Mutating a nanobody against the head-to-tail joining protein

The nanobody covers a patch of the head-to-tail joining protein made mostly of beta strands, where acidic side chains lie among valines and a phenylalanine. All structures and binding effects here are computed, and none has been tested experimentally.

Target sequence: MIGGDDWGVFFDPDDFADSAVWDTQAGEFVEIDGIFEAGREVVLAGDGAGISAIMPVLTVASDSVPATAAQGDDLEVRDKNFRVADLQPDGSGLTRVILERV

Starting nanobody: QVQLQESGGGLVQAGGSLRLSCAASGILIRNYNVAWYRQTPGKQRERIAIITPRGNTKYVDSVKGRFTISRDDAKNTMYLQMNSLIPEDTAVYYCNLGPSDPRSDEEFWGRGTQVTVSS

This is the structural model for those sequences.
Amino acid sequence: MIGGDDWGVFFDPDDFADSAVWDTQAGEFVEIDGIFEAGREVVLAGDGAGISAIMPVLTVASDSVPATAAQGDDLEVRDKNFRVADLQPDGSGLTRVILERV
Amino acid sequence: QVQLQESGGGLVQAGGSLRLSCAASGILIRNYNVAWYRQTPGKQRERIAIITPRGNTKYVDSVKGRFTISRDDAKNTMYLQMNSLIPEDTAVYYCNLGPSDPRSDEEFWGRGTQVTVSS
């Protein structure tokens, strides 16, 4: 089945997900489940040429992303504090939340 | 109808302590974020502490280490323990239930309780 709508059911903490707390700069405070990877190669937006880096990533269902989510938000996962560096939706119902250590 | 009722406010000397309580009726708090806000005249209402259904907390820097938020879902009540109070803590304090799920925007407010800290 290709279409992305099955991905939401994989983000249950009892199965294989990590729990995170997302505090948006606009004041939303959300508990969210996702797949945390401490070091994943990602492409960051640049002046057209993209820059590849190894960064922590939390992959979440797109419908669980807070409505006011933005670069600069605070996020805690695995008892560590991060700042949201980028949001990369993939069009299949998942969003990669690119993080940086605080 | 949903009602949030704060209690425990009042006048206290600097260095003292107060415990604020907020009882909810008409709604169960267990699936909401519980928060305390405060407001001084001429300023915007500020969220000073929040606790999620799973027990995750966050505080603004000005109260961290002095204030403790807690919830008792079985009693449908939320609390703010305020220690080492300073005159700058003088404000009206409001309890709040807010959405813990980004698909909801449901929010409820208490009427507020005055806390006055004398030097």

Residues are numbered sequentially along each chain, with no antibody scheme. Each variant is compared with the baseline, the best design so far, which is initially the starting nanobody.

What does Asn33His do to predicted binding? It weakens it. In the binder's CDR1 loop, Asn33 hydrogen-bonds to the backbone of target Phe29. A histidine ring may not reproduce that bond, though the variant has no reliable pose to show this.

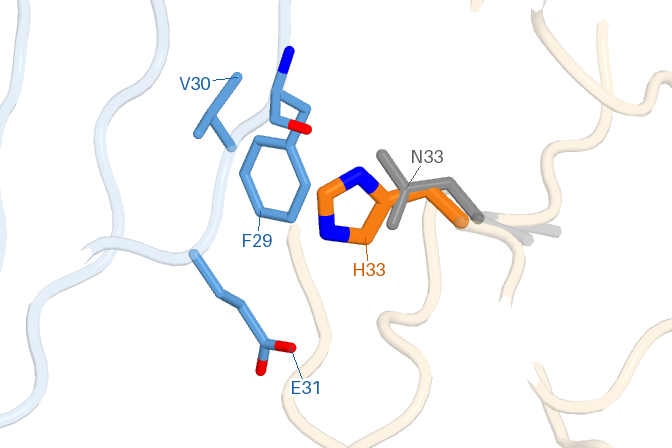
Asn33His overlaid on the baseline pose near target Phe29, Val30 and Glu31, with the old side chain gray, the new one orange and the target blue. Throughout, dashed lines are the polar contacts of just the one model drawn; only those that persist from model to model count as bonds in the text.

If the binder carried Asn56Met, would binding strengthen? No, it is predicted to stay about the same. Asn56, in CDR2, rests against target Val21 and hydrogen-bonds to target Glu31. Methionine might trade that bond for nonpolar contact, but its placement is uncertain, and the baseline stays.

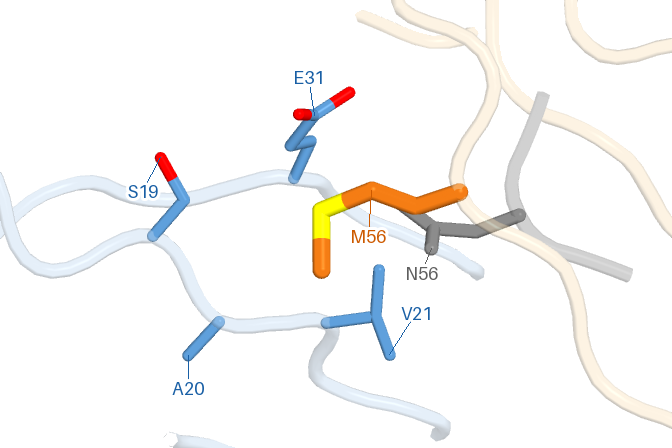
Asn56Met beside target Ser19, Ala20, Val21 and Glu31.

Should Asn33Thr leave binding intact or change it? The predicted change is for the worse. Threonine is polar too, but shorter and branched, so it may fail to reach the target's Phe29 backbone.

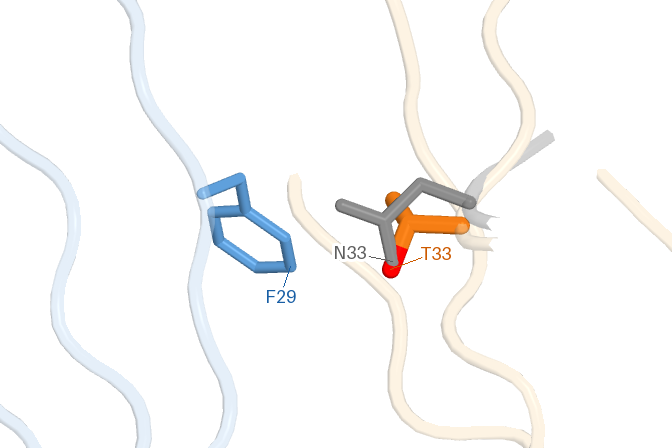
Asn33Thr overlaid on the baseline pose near target Phe29.

Which way, if any, does Arg103Tyr move binding? Downward, in the prediction. Arg103, in CDR3, only grazes target Asp63. Losing a positive charge near an acidic surface could matter, but so slight a contact explains little.

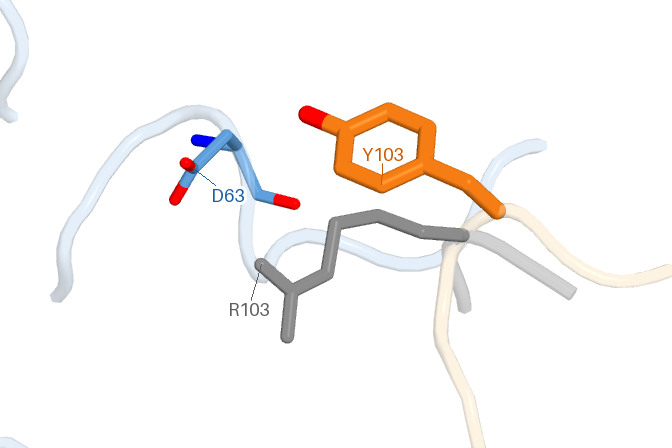
Arg103Tyr overlaid on the baseline pose near target Asp63.

Does binding rise after Thr52Lys+Pro53His+Lys58Thr? No, it is predicted to fall. In CDR2, Thr52 lies against target Phe29 and Glu31 and hydrogen-bonds to the latter, which binder Pro53 merely brushes. Binder Lys58 touches the same phenylalanine and forms salt bridges with target Asp23 and Asp74. Threonine cannot keep those bridges, but any of the mutations could contribute.

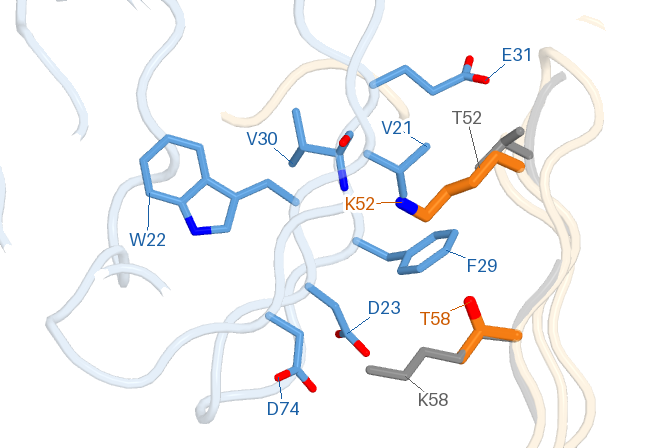
Thr52Lys+Lys58Thr overlaid on the baseline pose near target Asp23, Phe29, Glu31 and Asp74.

What is the effect of Arg54Trp+Asn56Asp+Arg103Thr? Negative, as modeled. Arg54, in CDR2, hydrogen-bonds to target Ser19 and pairs with target Asp33. Removing two arginines and adding an aspartate near target Glu31 plausibly makes the binder a poorer match for this acidic patch.

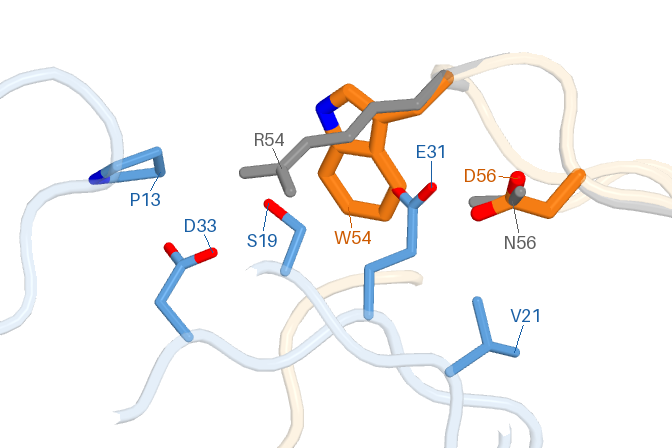
Arg54Trp+Asn56Asp overlaid on the baseline pose near target Ser19, Glu31 and Asp33.

Would Ile50Met+Thr52Lys+Pro102Glu make binding stronger? No, it is expected to weaken. Binder Ile50 and Thr52 both lean on target Phe29, while Pro102 in CDR3 meets target Val30, Ser64 and Val65. Longer, more flexible side chains may disturb this packing, although no dependable pose confirms it.

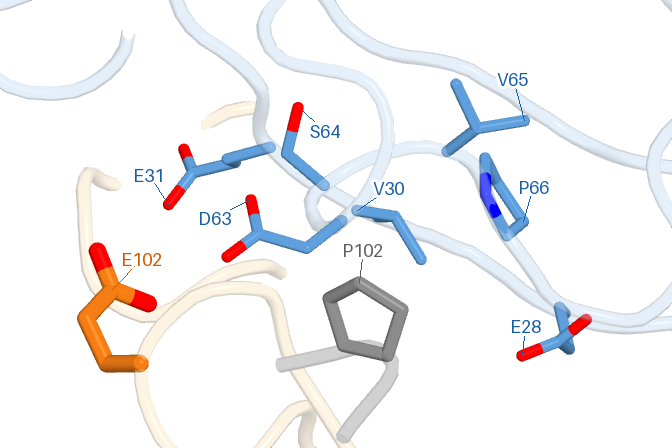
Pro102Glu overlaid on the baseline pose near target Val30, Ser64 and Val65.

Does Ile50Asn+Asn56Ile+Ser100Arg preserve binding or alter it? It lowers predicted binding. The variant puts a polar group where the binder met target Phe29, and a nonpolar one where it bonded to target Glu31. It also enlarges Ser100 in CDR3, which skims target residues 29 to 31. These effects cannot be separated.

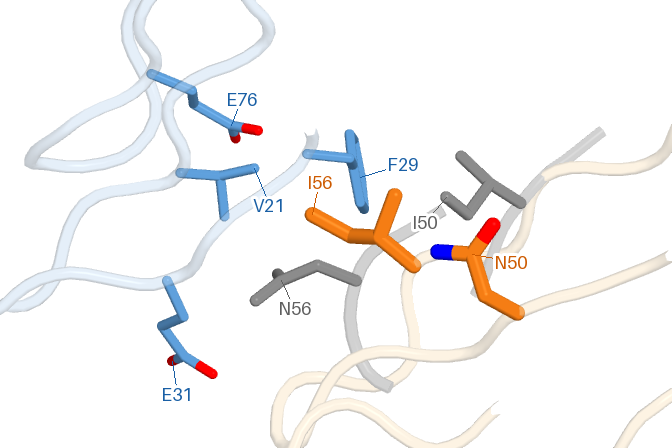
Ile50Asn+Asn56Ile beside target Val21, Phe29, Glu31 and Glu76.

In what direction, if any, does Lys58His shift binding? The computed shift is downward. Histidine is shorter than lysine and mostly uncharged, so it probably gives up the salt bridges to target Asp23 and Asp74.

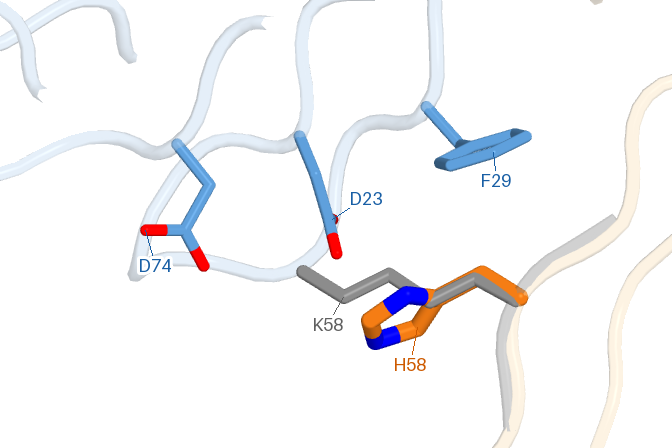
Lys58His overlaid on the baseline pose near target Asp23, Phe29 and Asp74.

Does binding increase with Asn33Leu+Lys58Thr+Ser100Arg? No, modeled binding drops. The side chains serving the target's Phe29 backbone and its Asp23 and Asp74 disappear together. An arginine at binder position 100 apparently does not compensate, though its own effect is unknown.

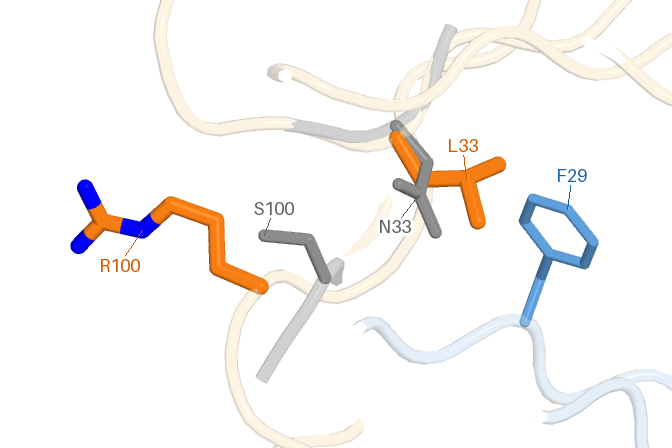
Asn33Leu+Ser100Arg overlaid on the baseline pose near target Phe29.

How does Asn33Trp affect binding? Negatively, by prediction. Tryptophan is probably too bulky to sit where asparagine meets the target's Phe29 backbone, but the variant cannot be placed with confidence.

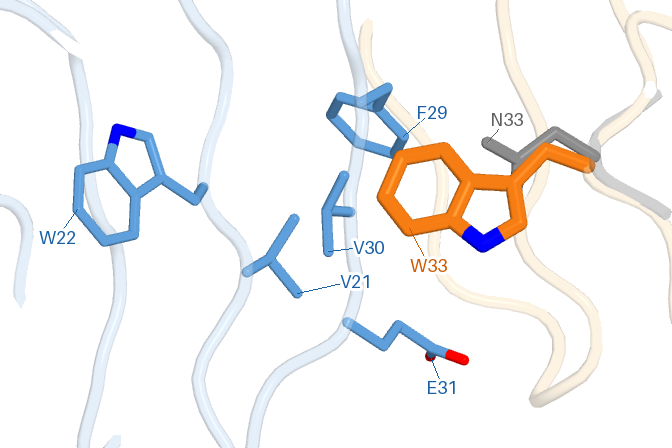
Asn33Trp overlaid on the baseline pose near target Val21, Trp22 and Phe29.

With Arg103Lys, would the binder hold more tightly? No, predicted binding is about the same, and the mutation is not kept. Lysine grazes target Asp63 just as arginine does. Set beside the tyrosine result, this suggests that charge matters more here than exact shape.

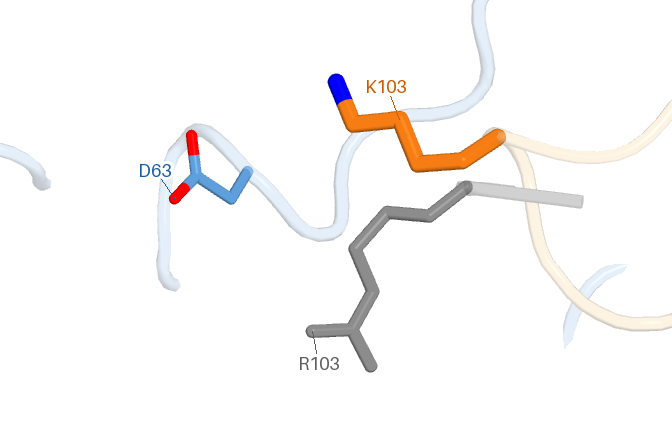
Arg103Lys beside target Asp63.

Should Thr52Ala leave binding as it is or change it? It improves predicted binding greatly, and this variant becomes the baseline. Alanine still fits against target Phe29 and Glu31 but gives up threonine's hydrogen bond to Glu31. That glutamate now bonds to the backbone of binder Arg54 and Asn56 and also packs against Asn56. The smaller side chain may let it settle into the CDR2 loop. This seems to outweigh losing the bond from binder Arg54 to target Ser19 and the contact of binder Pro102 with target Ser64.

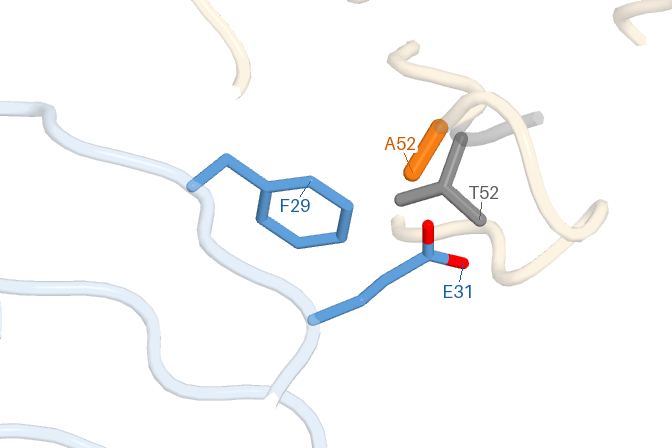
Thr52Ala beside target Phe29 and Glu31.

Where, if anywhere, does Asn56His take binding? Upward in the prediction, so it joins Thr52Ala in the baseline. Histidine keeps asparagine's contacts with target Val21 and Glu31, hydrogen bonds included. It adds packing against target Ser19 and Ala20 and a hydrogen bond to Ser19. Binder Arg54 also regains its bond to that serine, and the backbone of binder Gly55 now bonds to target Glu31. A polar ring appears to cover more of the strand while retaining bonds that methionine's side chain cannot offer.

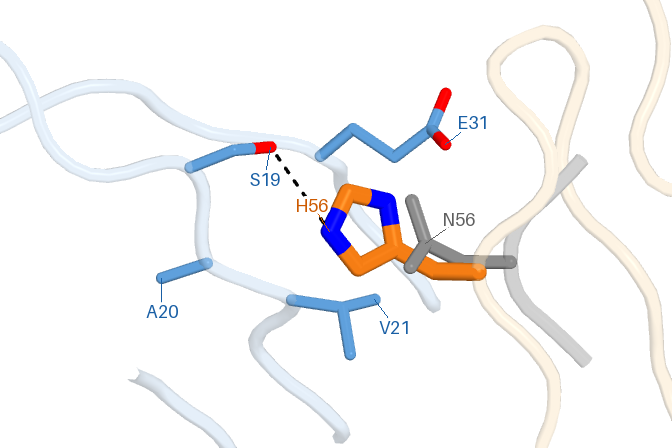
Asn56His beside target Ser19, Ala20, Val21 and Glu31.

Does binding go up after Asn33Ile? No, it is predicted to fall sharply. In this baseline, binder Asn33 both lies against target Phe29 and bonds to its backbone. Isoleucine could supply packing but no side-chain hydrogen bond, a likely cause of the loss, though the new pose is unresolved.

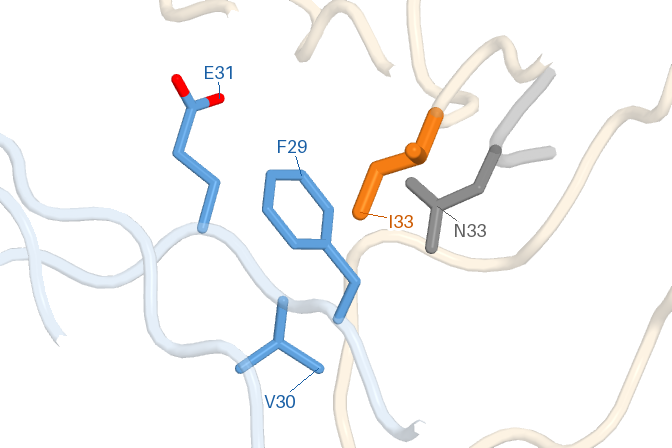
Asn33Ile beside target Phe29, Val30 and Glu31.

What is the effect of Gly55Asn on predicted binding? Roughly neutral, so glycine stays. This CDR2 position bonds to target Glu31 through its backbone before and after the mutation, which may be why the added side chain matters little.

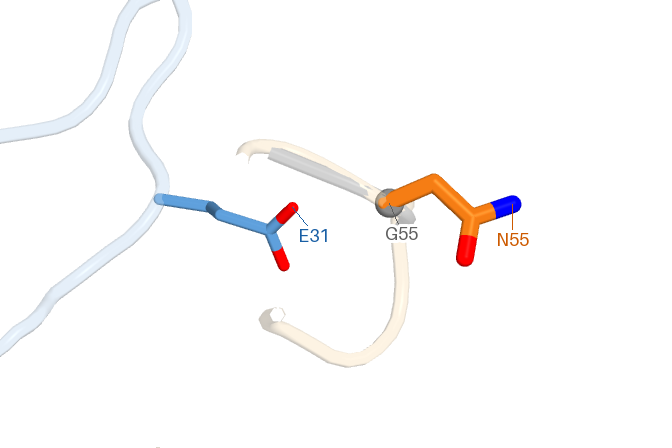
Gly55Asn beside target Glu31.

If the binder carried Leu28Ser+Thr57Ile+Asp105Asn, would binding strengthen? Yes, it is predicted to, and all three mutations are kept. Positions 28 in CDR1 and 105 in CDR3 make no lasting target contact in either form, and position 57 in CDR2 still only brushes target Phe29 and Glu76. The contacts do not explain the gain, although removing a negative charge might help against an acidic target.

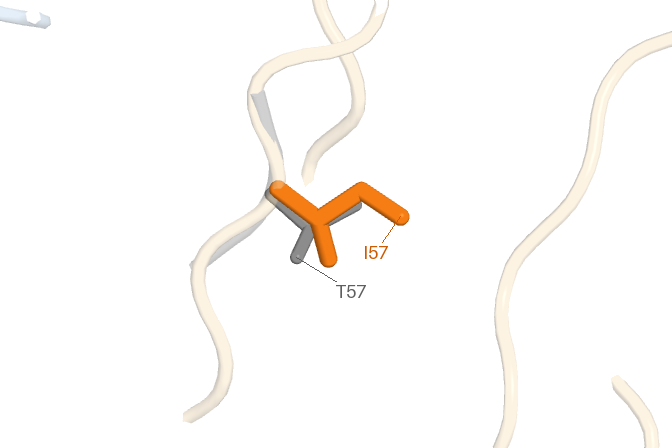
Thr57Ile, with no target residue near enough to draw.

The best design overall carries Leu28Ser+Thr52Ala+Asn56His+Thr57Ile+Asp105Asn. It is predicted to bind far better than the starting nanobody, with moderate confidence in the modeled interface.

Final nanobody: QVQLQESGGGLVQAGGSLRLSCAASGISIRNYNVAWYRQTPGKQRERIAIIAPRGHIKYVDSVKGRFTISRDDAKNTMYLQMNSLIPEDTAVYYCNLGPSDPRSNEEFWGRGTQVTVSS

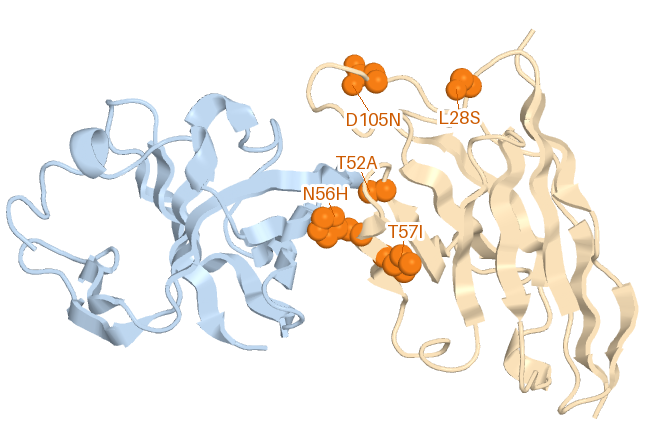
The whole final complex, with the target pale blue, the binder pale orange and the mutated side chains as orange spheres.

What does this target want from a binder? The predictions favor a CDR2 loop that holds target Glu31 with backbone hydrogen bonds, helped by a small alanine at binder position 52 and a histidine at 56 that also reaches target Ser19. Target Phe29 is met by the binder's nonpolar Ile50 and by Asn33, which bonds to its backbone. Around this core, binder Arg47, Arg54 and Lys58 supply positive charges for the target's aspartates, and binder Pro102 rests on target Val30 and Pro66.

The predictions argue against replacing binder Asn33, where every substitute tried fares worse, and against removing the positive charge at 58 or 103. Lysine at 52, a polar residue at 50 and new acidic side chains at the interface also look best avoided, though that evidence comes only from combined mutations.